Side-chain changes in a nanobody against a phage head-tail connector protein

The target is a phage head-tail connector protein from Bacillales.

Target sequence: MISNEILEDFKRRLRITHSSENEMITSLLEQSYADIQYKCGHFNLDENIRGKELVLERTRYLYHDAIEYFEERFVNQIHSLGIELSVNGSDDNDTSQLQT

Starting nanobody, numbered sequentially along the chain: QLQLVESGGGLVQAGGSMRLSCAASGFTSIFDMGWHRQAPGKQRELVAKINSRGTYYDDSVKGRFTISRDNTKNTVYLQMNSLKVEDTAVYYCAAIDLSGLELYKYWGQGTQVTVSS

Co-folded model of the target and the binder:
Amino acid sequence: MISNEILEDFKRRLRITHSSENEMITSLLEQSYADIQYKCGHFNLDENIRGKELVLERTRYLYHDAIEYFEERFVNQIHSLGIELSVNGSDDNDTSQLQT
Amino acid sequence: QLQLVESGGGLVQAGGSMRLSCAASGFTSIFDMGWHRQAPGKQRELVAKINSRGTYYDDSVKGRFTISRDNTKNTVYLQMNSLKVEDTAVYYCAAIDLSGLELYKYWGQGTQVTVSS
């Protein structure tokens, strides 16, 4: 689910050079991926630049114990991803009654 | 106005002990604090950190170094025991705080620790 590439990208962003927190960081990345998908819709981390960025940034806020500030900071990006995934997911048009 | 001020560095013989301090002023809500070090010709690396979840130590210092925080003085300490020549470095205090809604890492100016054999 979380690839080693995503884990290493997060670590580079934070300048983490050791591996002793890798399991904990992977868990935070999984939590962030689940939360962003819950808010915005399903996407592939390796294929969606906006989604990946949000997952990495959410994880950075979690890692520093500052998660309560993430959503307001990224409200526009969360909204934009939700619109993008809604448009791409419209191929399920026989579920058109799911307007939310 | 935002300041991290390290103190306590100096010269010490191998096997000795030293305590570093970092006083934070002008910060409103510090999320985590830590110590990094940079030896000549090497990248700056995390040594120890402390936040609400607990403490972390680099493997090279586990069992020898202890990080602690005194919230009444807004100060973090690094107790360094059983020092080795390879611990020689400039030690930097770091803190994570918000600037607006953005998480930002703040650095002190560093304090030299020299361990002689």

All structures and binding outcomes described here are computed predictions, and none comes from an experiment.

(1) The first variant, L103V, shortens a CDR3 leucine that rests against target R60, Y61, H64 and A66 and hydrogen-bonds through its backbone to R60 and Y61. It is predicted to bind far worse than the starting design, which remains the current lead. No reliable binding pose emerges. Valine, branched close to the backbone, probably cannot reach the surface that leucine covers.

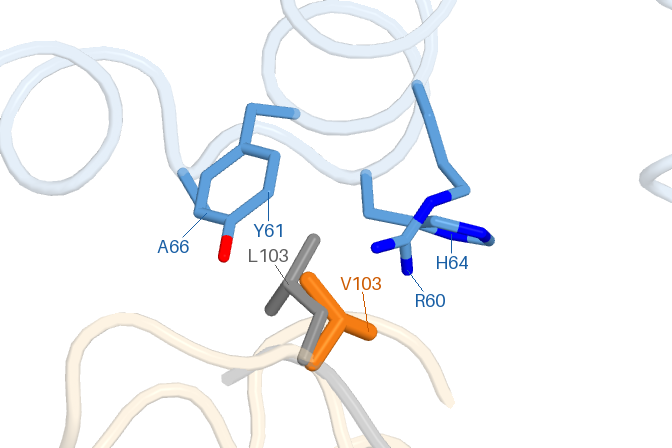
L103V laid onto the earlier pose, with the old side chain gray, the new one orange, and target R60, Y61, H64 and A66 blue. In every panel, a dashed line is a polar contact in that particular model; the discussion ignores those that don't recur across predictions.

(2) In CDR2, Y56K replaces a tyrosine lying against target H18 and E21. The calculation disfavors the change. The nanobody adopts a different pose, in which the lysine has no lasting partner. A flexible positive side chain apparently cannot stand in for the ring, even at a position that faced a glutamate.

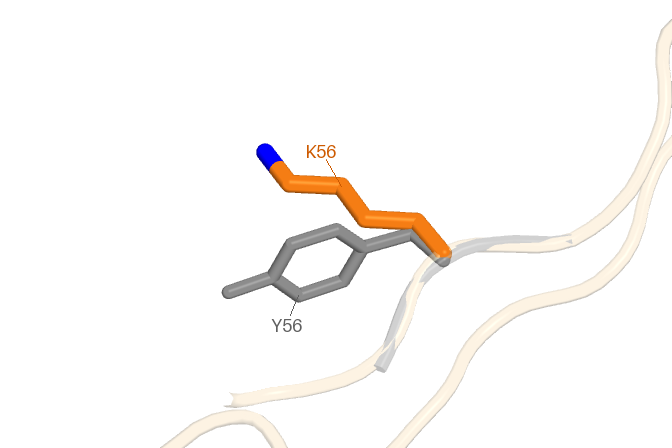
Y56K, with the old binder laid onto the new pose.

(3) L98W puts tryptophan in place of a CDR3 leucine that contacts target Y69. This is expected to reduce affinity sharply. The complex cannot be modelled with confidence, so the new contacts are unknown. Although aromatic rings can stack, the rigid indole may be too large for the space beside Y69.

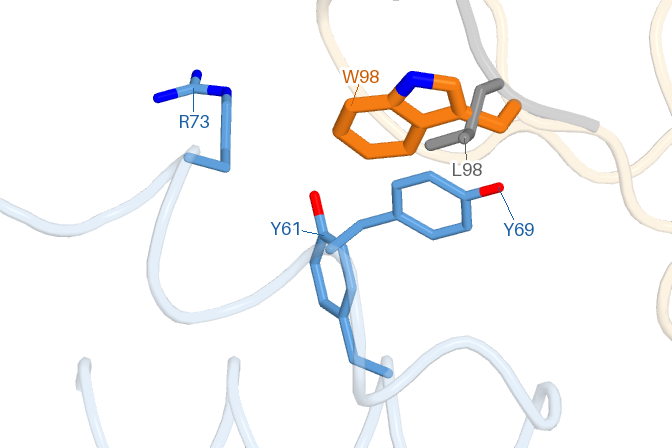
L98W with target Y61, Y69 and R73.

(4) L98M and L103V together alter the leucine beside target Y69 and the one against target R60, Y61, H64 and A66. The predicted effect is strongly negative, and there is no dependable pose. Since L103V alone causes a large predicted loss, the variant says little about methionine at position 98.

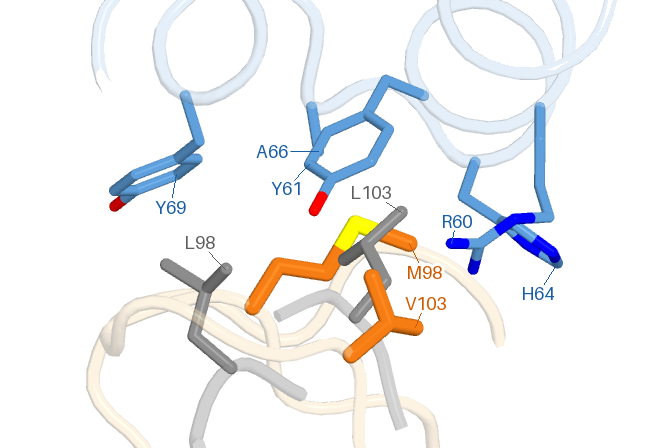
L103V and L98M with target R60, Y61, H64, A66 and Y69.

(5) Y56H is paired with E102N. Y56 touches target H18 and E21, while E102 in CDR3 forms salt bridges with target R60 and R73 and sits near the like-charged E57. The pair is strongly disfavored by the calculation, which cannot place the nanobody reliably. Losing the charge that complements the arginines is a plausible cause, but the two changes cannot be separated.

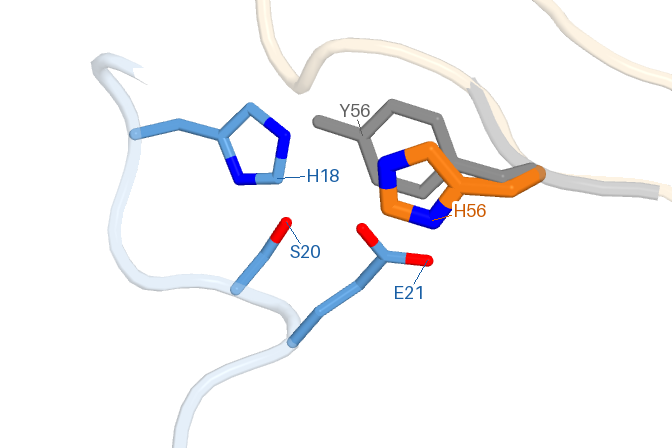
Y56H laid onto the earlier pose, with target H18, S20 and E21.

(6) R53Q exchanges a CDR2 arginine that hydrogen-bonds to the backbone of target L62 and Y63. The variant is predicted to bind worse. Glutamine only grazes target D65, and the backbone bonds are gone. It can donate hydrogen bonds too, but probably lacks the reach to make these.

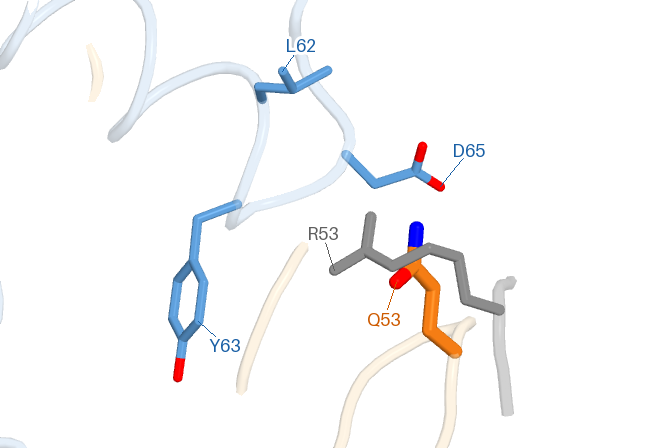
R53Q with target L62, Y63 and D65.

(7) D32E in CDR1 and I96V in CDR3 change two residues that lie against target H64, with D32 also hydrogen-bonding to it. The combination is predicted to boost binding and becomes the current lead. Both new side chains still contact H64, although the hydrogen bond disappears. Lengthening one while shortening the other may improve the fit around the histidine, but neither can be credited alone.

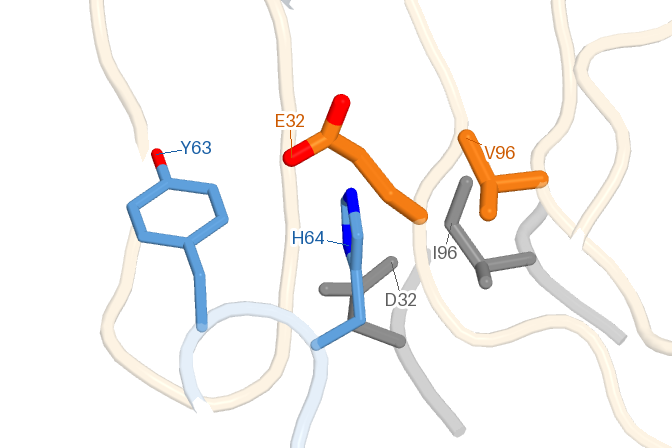
D32E and I96V with target Y63 and H64.

(8) F31L in CDR1 accompanies R53E. In the current lead, F31 contacts target H64 and A66, while R53 forms a salt bridge with target E21, lies along M24 and Y63, and hydrogen-bonds to Y63. The predicted effect is negative. L31 only brushes H64 and A66, and E53 sits near the negative target D65. Binder E32 loses its H64 contact, and Y56 switches its hydrogen bond from target E21 to S20. Charge repulsion and poorer packing may both contribute.

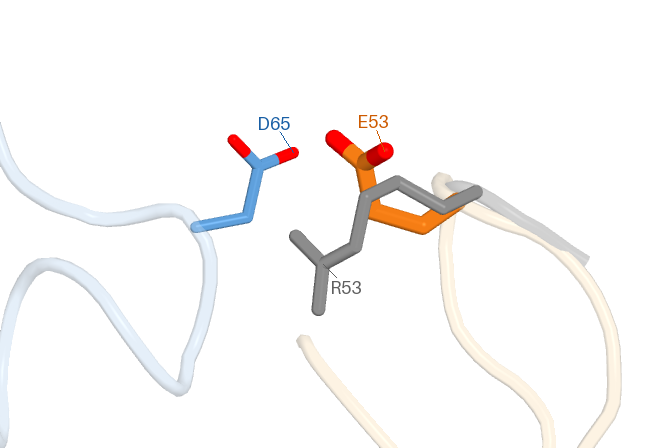
R53E with target D65, the old binder laid onto the new pose.

(9) K105D reverses the charge of a CDR3 residue that just reaches target L14. The calculation favors this variant, making it the current lead. The aspartate lightly touches target R15. Elsewhere, binder E102 is no longer close to target E57, and Y56 loses its hydrogen bond to target E21. A negative charge may suit the surroundings of R15, but so faint a contact does not fully explain the gain.

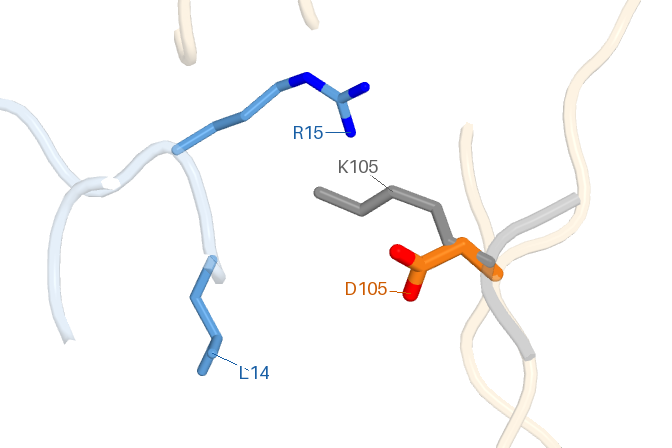
K105D with target L14 and R15.

(10) L101W enlarges a CDR3 leucine that nestles against target Y69, E72 and R73 and hydrogen-bonds through its backbone to Y61. The change is predicted to diminish binding. Tryptophan keeps all these contacts, though binder S52 loses its hydrogen bond to target D65. The local contacts do not explain the result; the extra bulk may shift the nanobody enough to disturb CDR2.

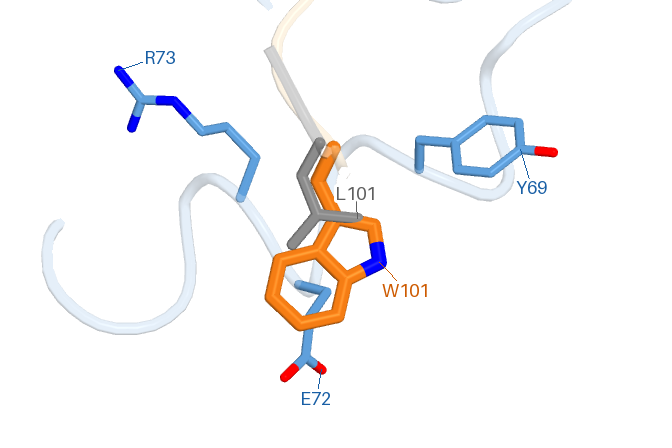
L101W with target Y69, E72 and R73.

(11) R53G removes the side chain that pairs with target E21, contacts M24 and Y63, and bonds to the Y63 backbone. A large drop in affinity is expected. Glycine makes only glancing contact with target D65. Binder F31 moves from target H64 to Y69 and E32 gains a hydrogen bond to H64, but K49 loses its salt bridge to target E21, and framework R44 approaches the like-charged target R15. The long arginine at position 53 seems to help orient the whole nanobody.

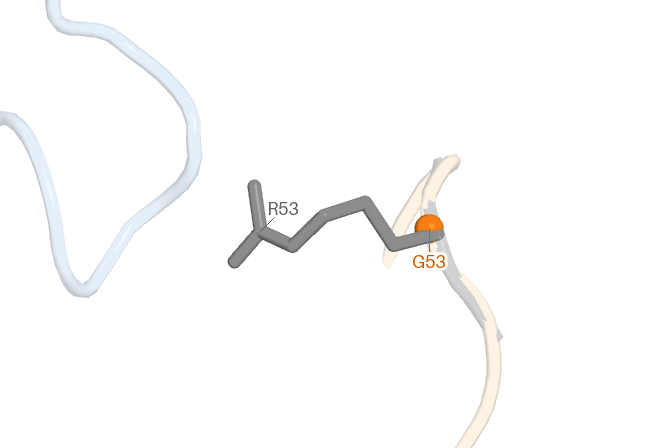
R53G, with the old binder laid onto the new pose.

(12) E102W replaces the glutamate that now lies against target R73 and forms a salt bridge with it. The variant is predicted to bind much worse. No trustworthy pose is found. As with the variant containing E102N, loss of the negative charge is a likely factor, and here bulk may add to it.

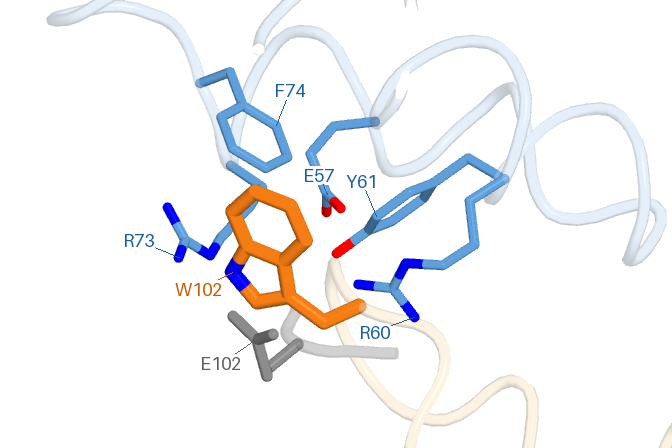
E102W laid onto the earlier pose, with target E57, R60, Y61, R73 and F74.

(13) F31R substitutes arginine for the phenylalanine now resting on target H64, D65 and A66. It is expected to enhance affinity and is carried into the current lead. R31 keeps contact with H64 and hydrogen-bonds to the backbone of H64 and D65. Binder Y56 regains its bond to target E21 and L98 reaches target A66, while L103 gives up its backbone bonds to target R60 and Y61. Arginine probably helps by donating hydrogen bonds to exposed carbonyls, which a phenyl ring cannot do.

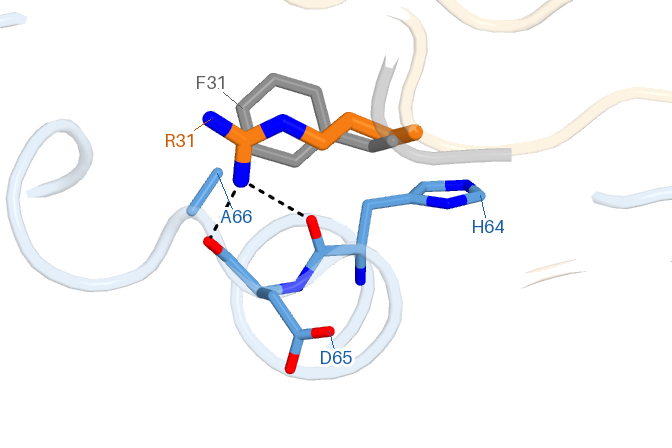
F31R with target H64, D65 and A66.

(14) L103Q makes a polar residue of the leucine that covers target R60, Y61 and H64. The calculation strongly disfavors it. Glutamine holds no stable contact with the target. Despite some new contacts elsewhere, binder R31 loses its bond to the target H64 backbone and R53 its salt bridge to target E21. Taken with L103V, this suggests that the site needs both the reach and the nonpolar character of leucine.

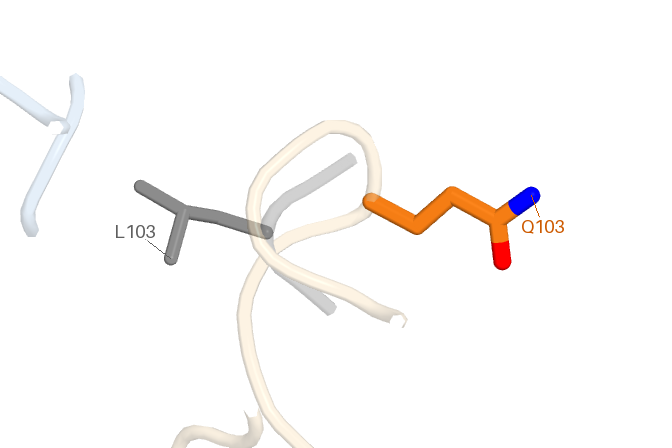
L103Q, with the old binder laid onto the new pose.

(15) Y56S trims the tyrosine that contacts target H18 and E21 and hydrogen-bonds to E21. Predicted binding is essentially unchanged, and the current lead keeps tyrosine. Serine hydrogen-bonds to H18 and still touches E21. Framework L46 gains contacts with target I16, T17 and H18, while binder R31, R53 and D58 lose polar interactions. These gains and losses may roughly cancel, so the ring itself appears dispensable.

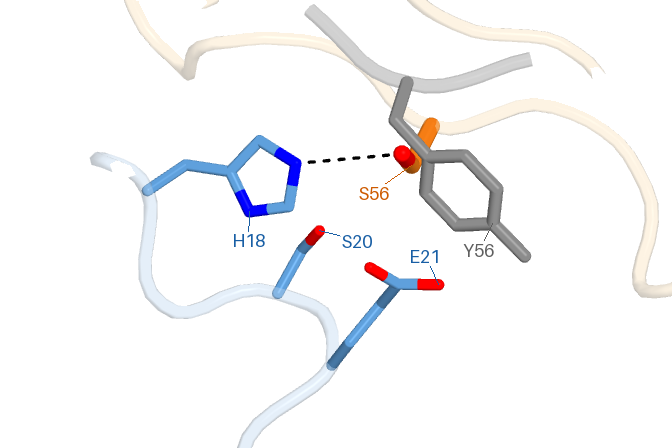
Y56S with target H18, S20 and E21.

(16) V96Y and E102W place aromatic rings where valine touches target H64 and glutamate pairs with target R73. The variant is predicted to bind worse. Both new residues contact the same partners, but the salt bridge is lost, as is the bond from binder R31 to the H64 backbone. Binder L46 and L103 gain backbone hydrogen bonds. The missing charge is again a likely cause. The penalty is milder than for E102W alone, but the lead has since acquired F31R, so V96Y cannot be credited with the difference.

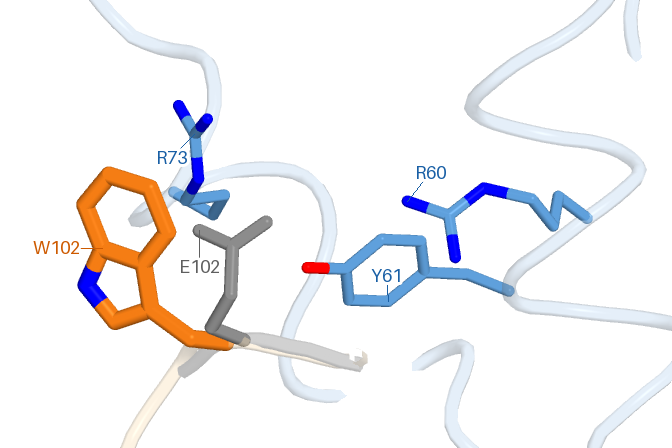
E102W with target R60, Y61 and R73.

The best design overall is variant 13, which carries F31R, D32E, I96V and K105D. It is predicted to bind far better than the start, and its interface is modelled with confidence.

Final sequence: QLQLVESGGGLVQAGGSMRLSCAASGFTSIREMGWHRQAPGKQRELVAKINSRGTYYDDSVKGRFTISRDNTKNTVYLQMNSLKVEDTAVYYCAAVDLSGLELYDYWGQGTQVTVSS

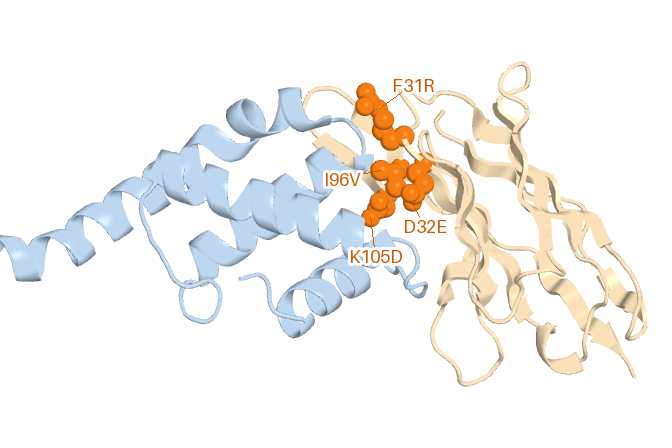
The final complex, with the target pale blue, the binder pale orange, and side chains that differ from the start as orange spheres.

The predictions favor a binder whose CDR3 lays medium-sized nonpolar side chains on the target's helices: L103 against R60, Y61 and H64, L98 against A66 and Y69, and L101 against Y69, E72 and R73. Beside them, a negative charge at binder position 102 complements target R73. Arginines at binder positions 31 and 53 reach the target backbone from Y63 to D65, and R53 joins K49 in pairing with target E21. Binder E32 and V96 are favored as a pair around target H64, and aspartate is preferred to lysine at position 105, near target R15. Position 56 accepts tyrosine or serine.

The calculations argue against tryptophan at binder positions 98, 101 and 102, a shorter or polar side chain at 103, lysine at 56, and giving up either the arginine at 53 or the negative charge at 102.